# Mutating a minibinder against a VanY-type peptidase

The target was the peptidase M15B and M15C DD-carboxypeptidase VanY/endolysin from Ruminiclostridium.

Target sequence: MPSVKFKYPDEKSVYPKLISAVNALCIAMGKSCTCTSGYRSLEKQKIINAQKLAERKDNYQKPNGAVYNKQGQCIAAEYGKSNHCYCIAMDISDGWFKALTNKEIEKFGLVKPMSYEPWHVQLIEHTGLTLAQKIALKESVLGIKRS

Starting binder sequence: MARRRRRSEYLLSDRELERLIERLLRKRKGKSEREVFKAFRRVYAAYLRIQIREAETPEDKRFLRKQLRDLKKTIKKPFRKYFRKFKGIFGFRR

Folding the sequences together gives this model.
Amino acid sequence: MPSVKFKYPDEKSVYPKLISAVNALCIAMGKSCTCTSGYRSLEKQKIINAQKLAERKDNYQKPNGAVYNKQGQCIAAEYGKSNHCYCIAMDISDGWFKALTNKEIEKFGLVKPMSYEPWHVQLIEHTGLTLAQKIALKESVLGIKRS
Amino acid sequence: MARRRRRSEYLLSDRELERLIERLLRKRKGKSEREVFKAFRRVYAAYLRIQIREAETPEDKRFLRKQLRDLKKTIKKPFRKYFRKFKGIFGFRR
Repeated sequence: MPSVKFKYPDEKSVYPKLISAVNALCIAMGKSCTCTSGYRSLEKQKIINAQKLAERKDNYQKPNGAVYNKQGQCIAAEYGKSNHCYCIAMDISDGWFKALTNKEIEKFGLVKPMSYEPWHVQLIEHTGLTLAQKIALKESVLGIKRS
Repeated sequence: MARRRRRSEYLLSDRELERLIERLLRKRKGKSEREVFKAFRRVYAAYLRIQIREAETPEDKRFLRKQLRDLKKTIKKPFRKYFRKFKGIFGFRR
């Protein structure tokens, strides 16, 4: 059965309906795919930002975690900005997937919200979520209960 | 109602170490073990400095500063473990 496979098992914490929608797309296409980036923990984001910070002596980091080069260009995102951090996004590296347009995937409830990231997919129903809504989704997927 | 971090949550897990070393090796094919170790140490040091800045208590900051001081010694064994693993794999991949 064609399906999405996760390259990294600790990134499998993705909203189940998103996984199901991508699996339905895989079945329709008769092709499996690889999720190269799923859930992004804070630790993983910090590792990425540490790598960027270490690349050059004059790179710098703001308190929100974002890393900049000396020209002031952002080269690593602030902590908690990416939808990967809330379990509601997947990056799929397969060429056949990257070639699909939003018109072609919308019938599966899927959208690529950024034209410059043809690998990045989310559910249409998650468009425009507030931060509070994203946090609630993350907590639901990870099984975290608020005290 | 903020959740208090355990001290170990500031450090990279074994799986995170493995993944970091794999990424560094992939980007540095043909580099010596020593060169990859230097890159690994540099990145982990940057990570610890971030964690020191963000640590909730002076006690946690002191713990993390000790980890940073002892970094080279602490990371050598895990580095060699994953370097050997991925060097073999990358050799088969070219």

All structures were predicted, and each mutation's effect on binding was assessed by computation rather than experiment.

## The binder's loop and two helices

The first design carried R5F, in a binder loop where Arg5 lay near the target's like-charged Lys46. It ranked level with the starting binder, which remained the reference, meaning the best design so far. Phe5 found no lasting partner on the target, and removing the charge seemed to matter little.

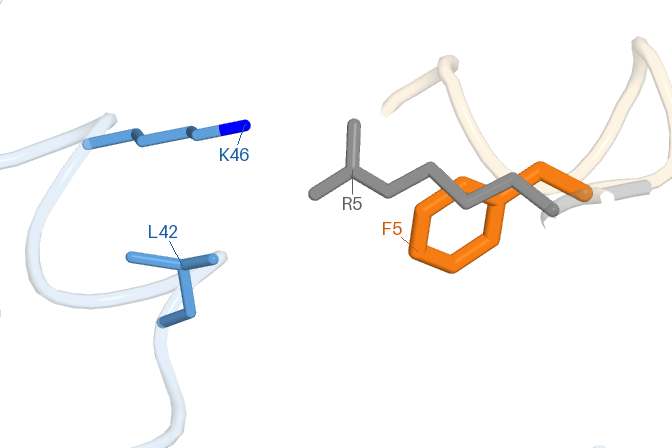
R5F is shown near the target's Leu42 and Lys46, with the old side chain gray, the new one orange and target residues blue. In every panel, a dashed line is a polar contact in that particular model; the description keeps to bonds found in a majority of the models.

In the binder's helix 2, Y47D replaced a tyrosine that rested against the target's Lys46 and Ile47. The design ranked far worse and was dropped. The model could not place it reliably, but a short, charged aspartate probably could not cover the nonpolar surface that the ring had covered.

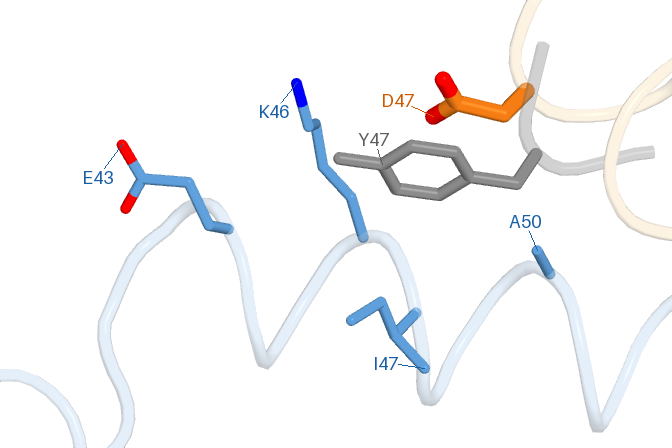
Y47D is shown with the target's Glu43, Lys46, Ile47 and Ala50.

R42V changed a helix 2 arginine that only grazed the target's Ala54. By the model, this design was less likely to bind, and it was set aside. Its position on the target was uncertain. So faint a contact does not explain the loss, though valine's poor fit to helices may have contributed.

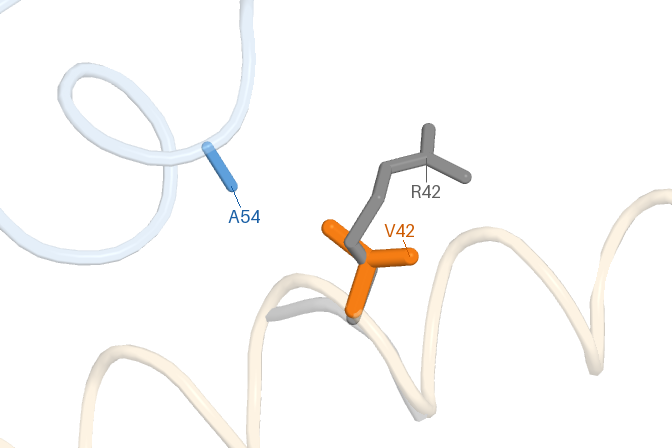
R42V is shown by the target's Ala54, with the variant overlaid on the reference pose.

In the binder's helix 1, R26I removed a positive charge near the target's Lys7. Predicted binding was essentially unchanged, so the reference stayed. Ile26 made no persistent contact, while the binder's Tyr47 gained a hydrogen bond to the target's Glu43. As at position 5, relieving a possible repulsion brought no clear benefit.

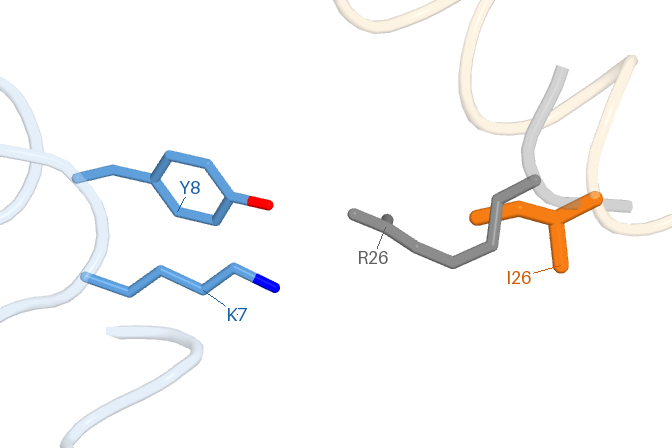
R26I is shown with the target's Lys7 and Tyr8.

Y47R put a long, positive side chain in place of the ring lying on the target's Lys46 and Ile47. This was predicted to diminish binding sharply, and tyrosine was retained. No dependable binding arrangement emerged. Since both charges had fared badly here, the site probably favored a broad, uncharged side chain.

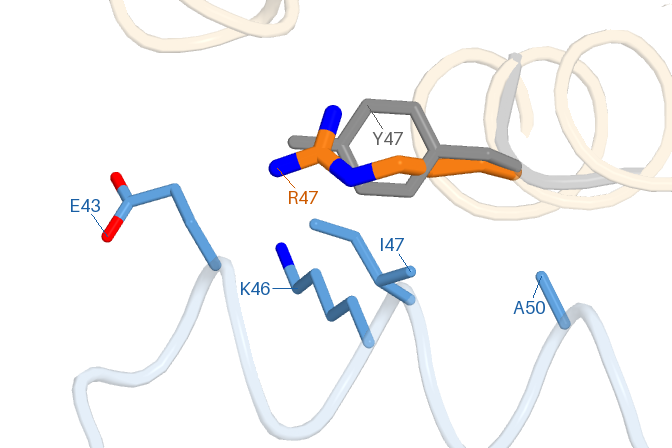
Y47R is shown with the target's Glu43, Lys46, Ile47 and Ala50, with the variant overlaid on the reference pose.

## Around the target's Ala50, Gln51 and Gln61

The binder's Arg23, in helix 1, hydrogen-bonded to the target's Gln51 while sitting close to the positive Lys44. R23Q exchanged it for glutamine. The design ranked far better and became the reference. Gln23 kept the bond to Gln51, and the binder's Tyr47 formed one to the target's Glu43. The likely advantage was that a neutral amide could satisfy Gln51 without repelling Lys44. The Tyr47 bond was a weaker explanation, having also appeared with R26I.

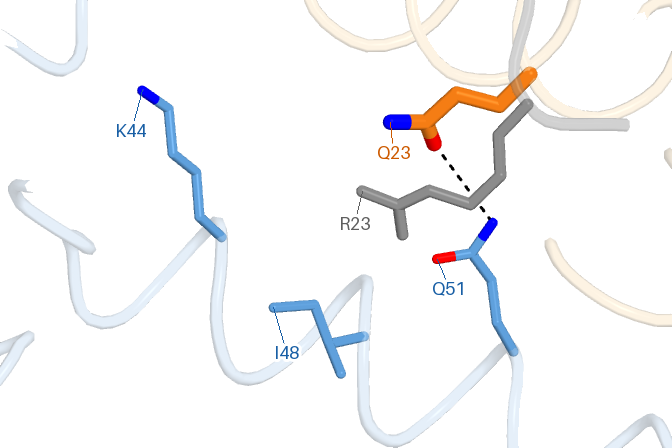
R23Q is shown with the target's Lys44, Ile48 and Gln51.

R53Q made the same exchange in helix 2, where Arg53 hydrogen-bonded to the target's Gln61. The design was about as likely to bind as the reference, by the model, and was not adopted. The shorter Gln53 held no consistent contact, suggesting that this hydrogen bond was dispensable.

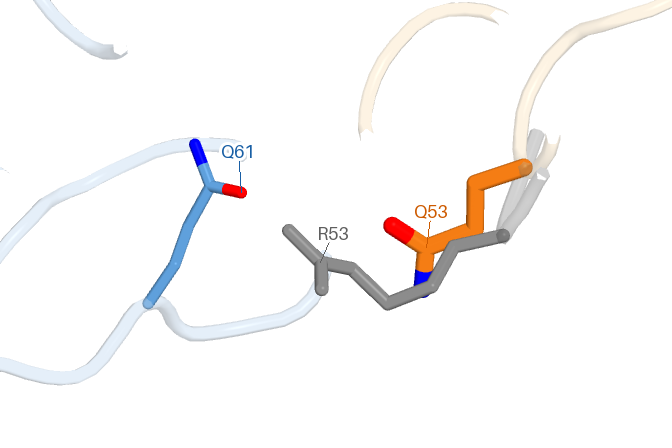
R53Q is shown beside the target's Gln61.

I50D altered a helix 2 isoleucine nestled among the target's Lys46, Ala50, Gln61 and Tyr79. A large drop in predicted binding followed, and Ile50 stayed. The model settled on no trustworthy pose. Aspartate probably sacrificed nonpolar contact and put a charge where it would be costly to strip away water, even with a lysine nearby.

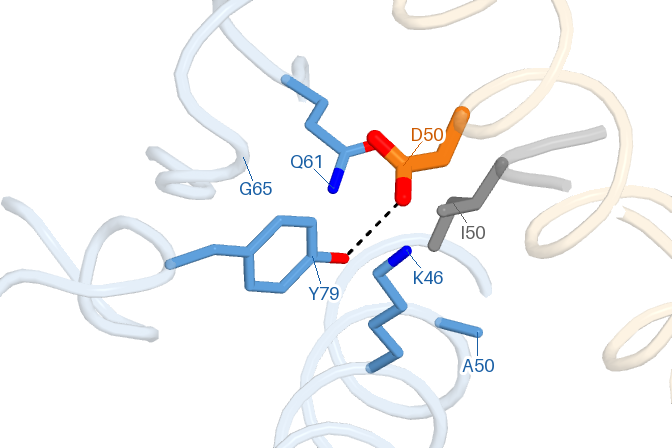
I50D is shown with the target's Lys46, Ala50, Gln61, Gly65 and Tyr79.

Also in helix 2, V43A trimmed a valine that lay against the target's Ala50 and Gln51. The design ranked much worse and was discarded. Its placement was unreliable, but because alanine suits helices well, lost packing was a more plausible cause than a weakened helix.

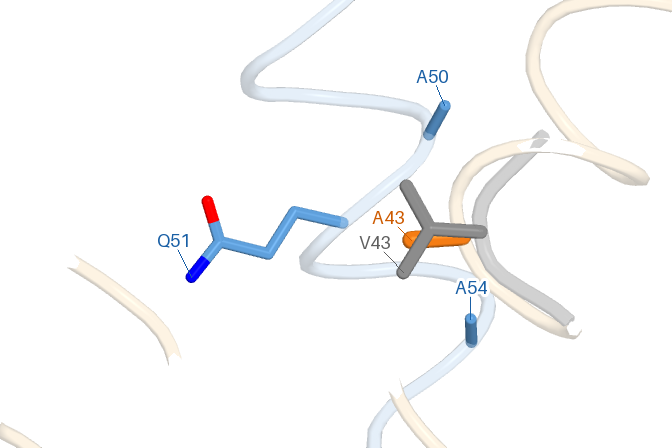
V43A is shown with the target's Ala50, Gln51 and Ala54.

Q23I replaced the binder's new glutamine, which hydrogen-bonded to the target's Gln51, with isoleucine. The model rated this design far less likely to bind, so Gln23 was kept. It could not be positioned with confidence. Isoleucine is uncharged too, but its side chain cannot form hydrogen bonds. Together, the residues tried at position 23 suggested that it needed both neutrality and a polar group for Gln51.

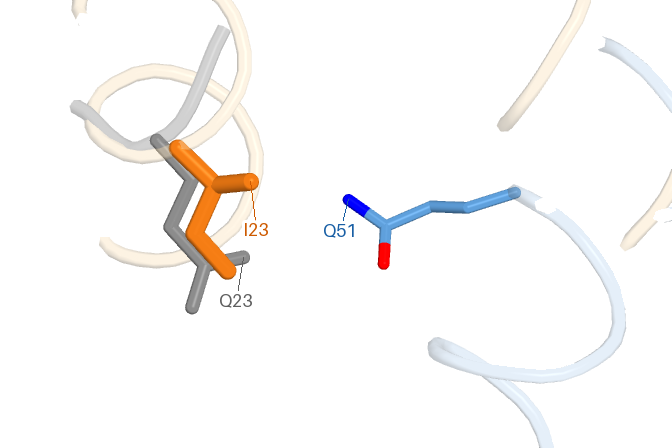
Q23I is shown beside the target's Gln51.

A46L enlarged the helix 2 alanine that touched the target's Ala50. The mutation was predicted to diminish binding greatly and was not carried forward. The binder took a different pose, with Leu46 against the target's Met1 and Ile27. Two facing alanines let helices approach closely, and leucine probably did not fit the original arrangement.

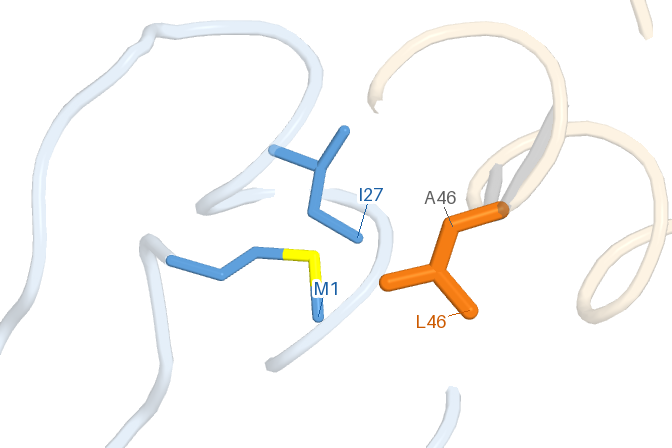
A46L is shown with the target's Met1 and Ile27, with the reference binder overlaid on the variant's pose.

## Helix 1 and the target's charged residues

E16K reversed the charge of a binder glutamate that leaned on the target's Ile47. It ranked worse, leaving the reference in place. Lys16 formed a salt bridge with the target's Glu43, which the binder's Leu12 now also touched. However, position 16 lost its Ile47 contact, the binder's Tyr47 lost its bond to Glu43, and its Arg19 no longer lay near the target's Lys44. The salt bridge apparently did not make up for the disturbed packing.

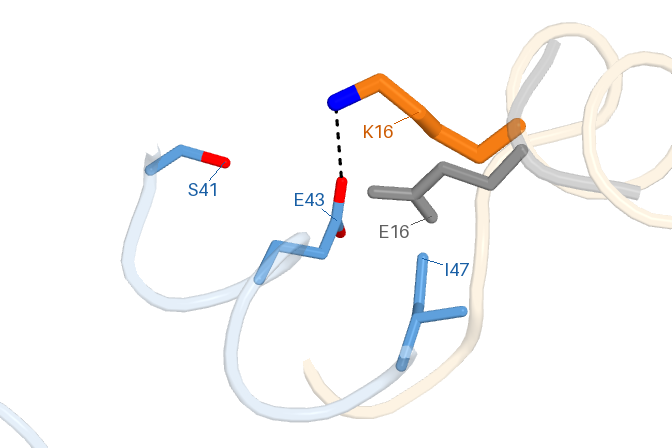
E16K is shown with the target's Ser41, Glu43 and Ile47.

The binder's Arg15 only brushed the target's Asp10, and R15H turned it into histidine. Predicted binding declined, and the mutation was dropped. His15 touched Asp10 just as lightly. Elsewhere, the binder's Glu54 met the target's Tyr79, and the bond from Tyr47 to the target's Glu43 disappeared. These contacts offered no clear explanation, although a mostly neutral histidine would feel less attraction to Asp10.

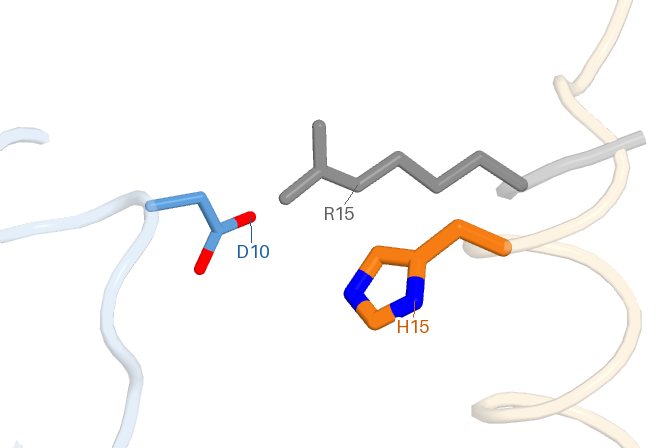
R15H is shown beside the target's Asp10.

E16D shortened the binder's glutamate on the target's Ile47 while preserving its charge. The mutation was predicted to boost binding, and this design became the reference. Asp16 still touched Ile47, whereas the binder's Tyr47 lost its bond to the target's Glu43, so that bond was evidently not essential. The contacts did not explain the gain. With lysine ranking below glutamate and aspartate above, a compact acidic residue may simply have fitted best.

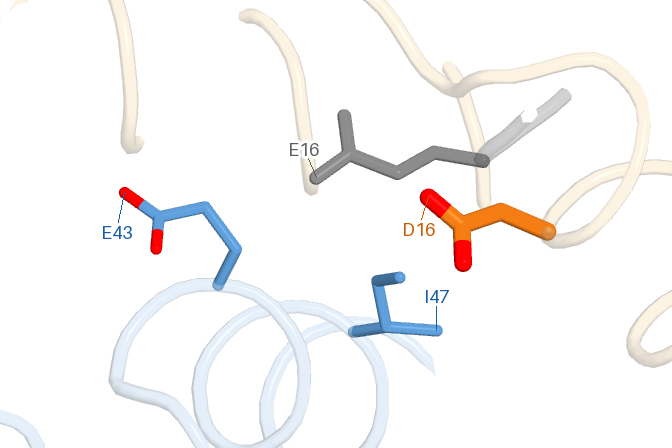
E16D is shown with the target's Glu43 and Ile47.

R19E reversed a binder arginine that lay against the target's Tyr8, formed a salt bridge with Asp10 and sat near the like-charged Lys44. By the model, the design was less likely to bind, and Arg19 was retained. Glu19 paired with Lys44 but gave up Tyr8 and Asp10. Those contacts were probably worth more than turning a repulsion into an attraction.

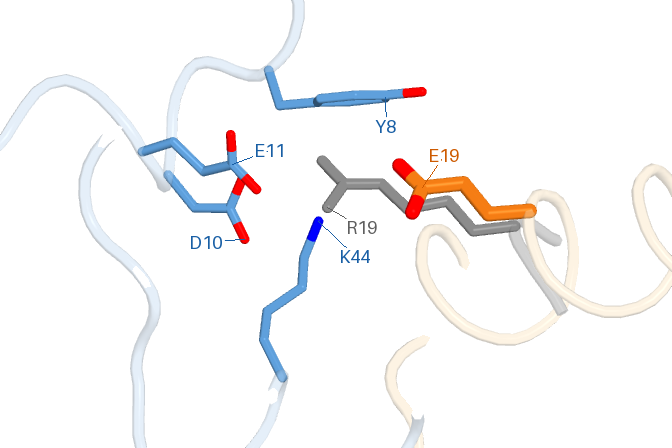
R19E is shown with the target's Tyr8, Asp10, Glu11 and Lys44.

## Along the target's helix from Lys46 to Ala54

A46I placed a branched side chain where the binder's alanine met the target's Ala50. The design ranked worse and was not kept. Ile46 touched both Ala50 and Ala54, and the binder's Arg19, Leu20 and Arg42 gained contacts with the target's Glu11, Ile47 and Ala54, respectively. Meanwhile, the binder's Ile50 lost the target's Ala50 and Gln61, and Asp16 lost Ile47. As with leucine, added bulk seemed to disrupt the close fit of the helices.

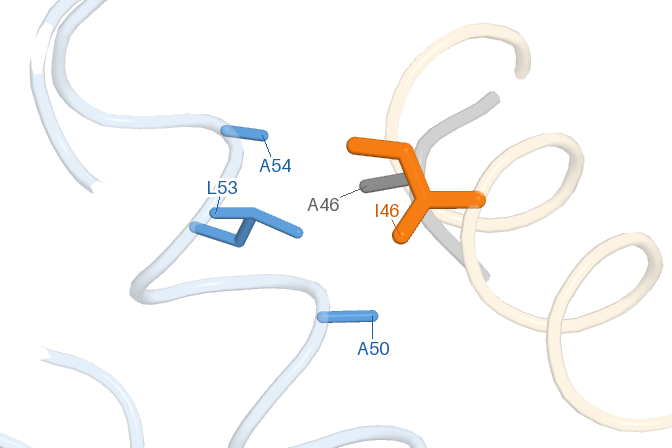
A46I is shown with the target's Ala50, Leu53 and Ala54.

In the loop before helix 1, L12M changed a binder leucine that rested on the target's Ile47. This design was more likely to bind, by the model, and took over as the reference. Met12 kept the Ile47 contact, and the binder's Tyr47 and Gln51 both gained hydrogen bonds to the target's Glu43. Flexible, unbranched methionine may have preserved the nonpolar contact while letting nearby groups settle.

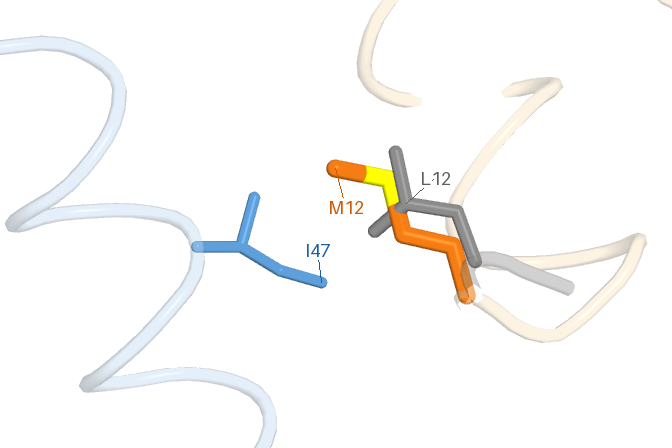
L12M is shown beside the target's Ile47.

E54R reversed a helix 2 glutamate that formed a salt bridge with the target's Lys46. Predicted binding fell steeply, and the reference stood. The pose shifted, with Arg54 against the target's Tyr79 and close to the like-charged Lys46. The binder's Gln51 also lost its hydrogen bonds to the target's Glu43 and Lys46. Replacing attraction with repulsion probably unsettled this whole polar network.

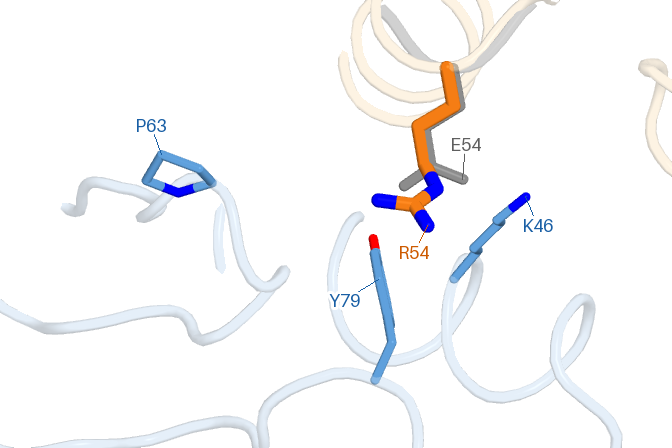
E54R is shown with the target's Lys46, Pro63 and Tyr79.

## The interface as a whole

The best design combined R23Q, E16D and L12M. It ranked far better than the starting binder, and its interface was predicted with confidence.

Final binder sequence: MARRRRRSEYLMSDRDLERLIEQLLRKRKGKSEREVFKAFRRVYAAYLRIQIREAETPEDKRFLRKQLRDLKKTIKKPFRKYFRKFKGIFGFRR

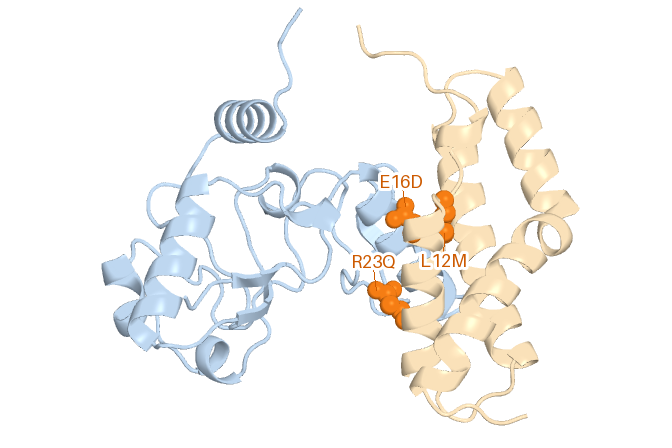
The final complex is shown with the target pale blue, the binder pale orange and the side chains that differ from the start as orange spheres.

The predictions favored a close, largely nonpolar fit against the target's helix around Ile47 and Ala50. On the binder, that meant valine at 43, a small alanine at 46, an aromatic tyrosine at 47 and isoleucine at 50, with methionine at 12 also covering the target's Ile47.

Around this core, the model preferred a neutral hydrogen-bonding residue at binder position 23 for the target's Gln51, a short acid at 16, and an acid at 54 for the target's Lys46. It also favored arginine at 19 for the target's Tyr8 and Asp10, and keeping the arginines at 15 and 42 despite their light contacts. Positions 5, 26 and 53 tolerated the substitutions tried.

The predictions argued against charge at binder positions 47 or 50, bulk at 46, a smaller residue at 43, a purely nonpolar one at 23, and charge reversal at 16, 19 or 54, even where the reversal created a new salt bridge.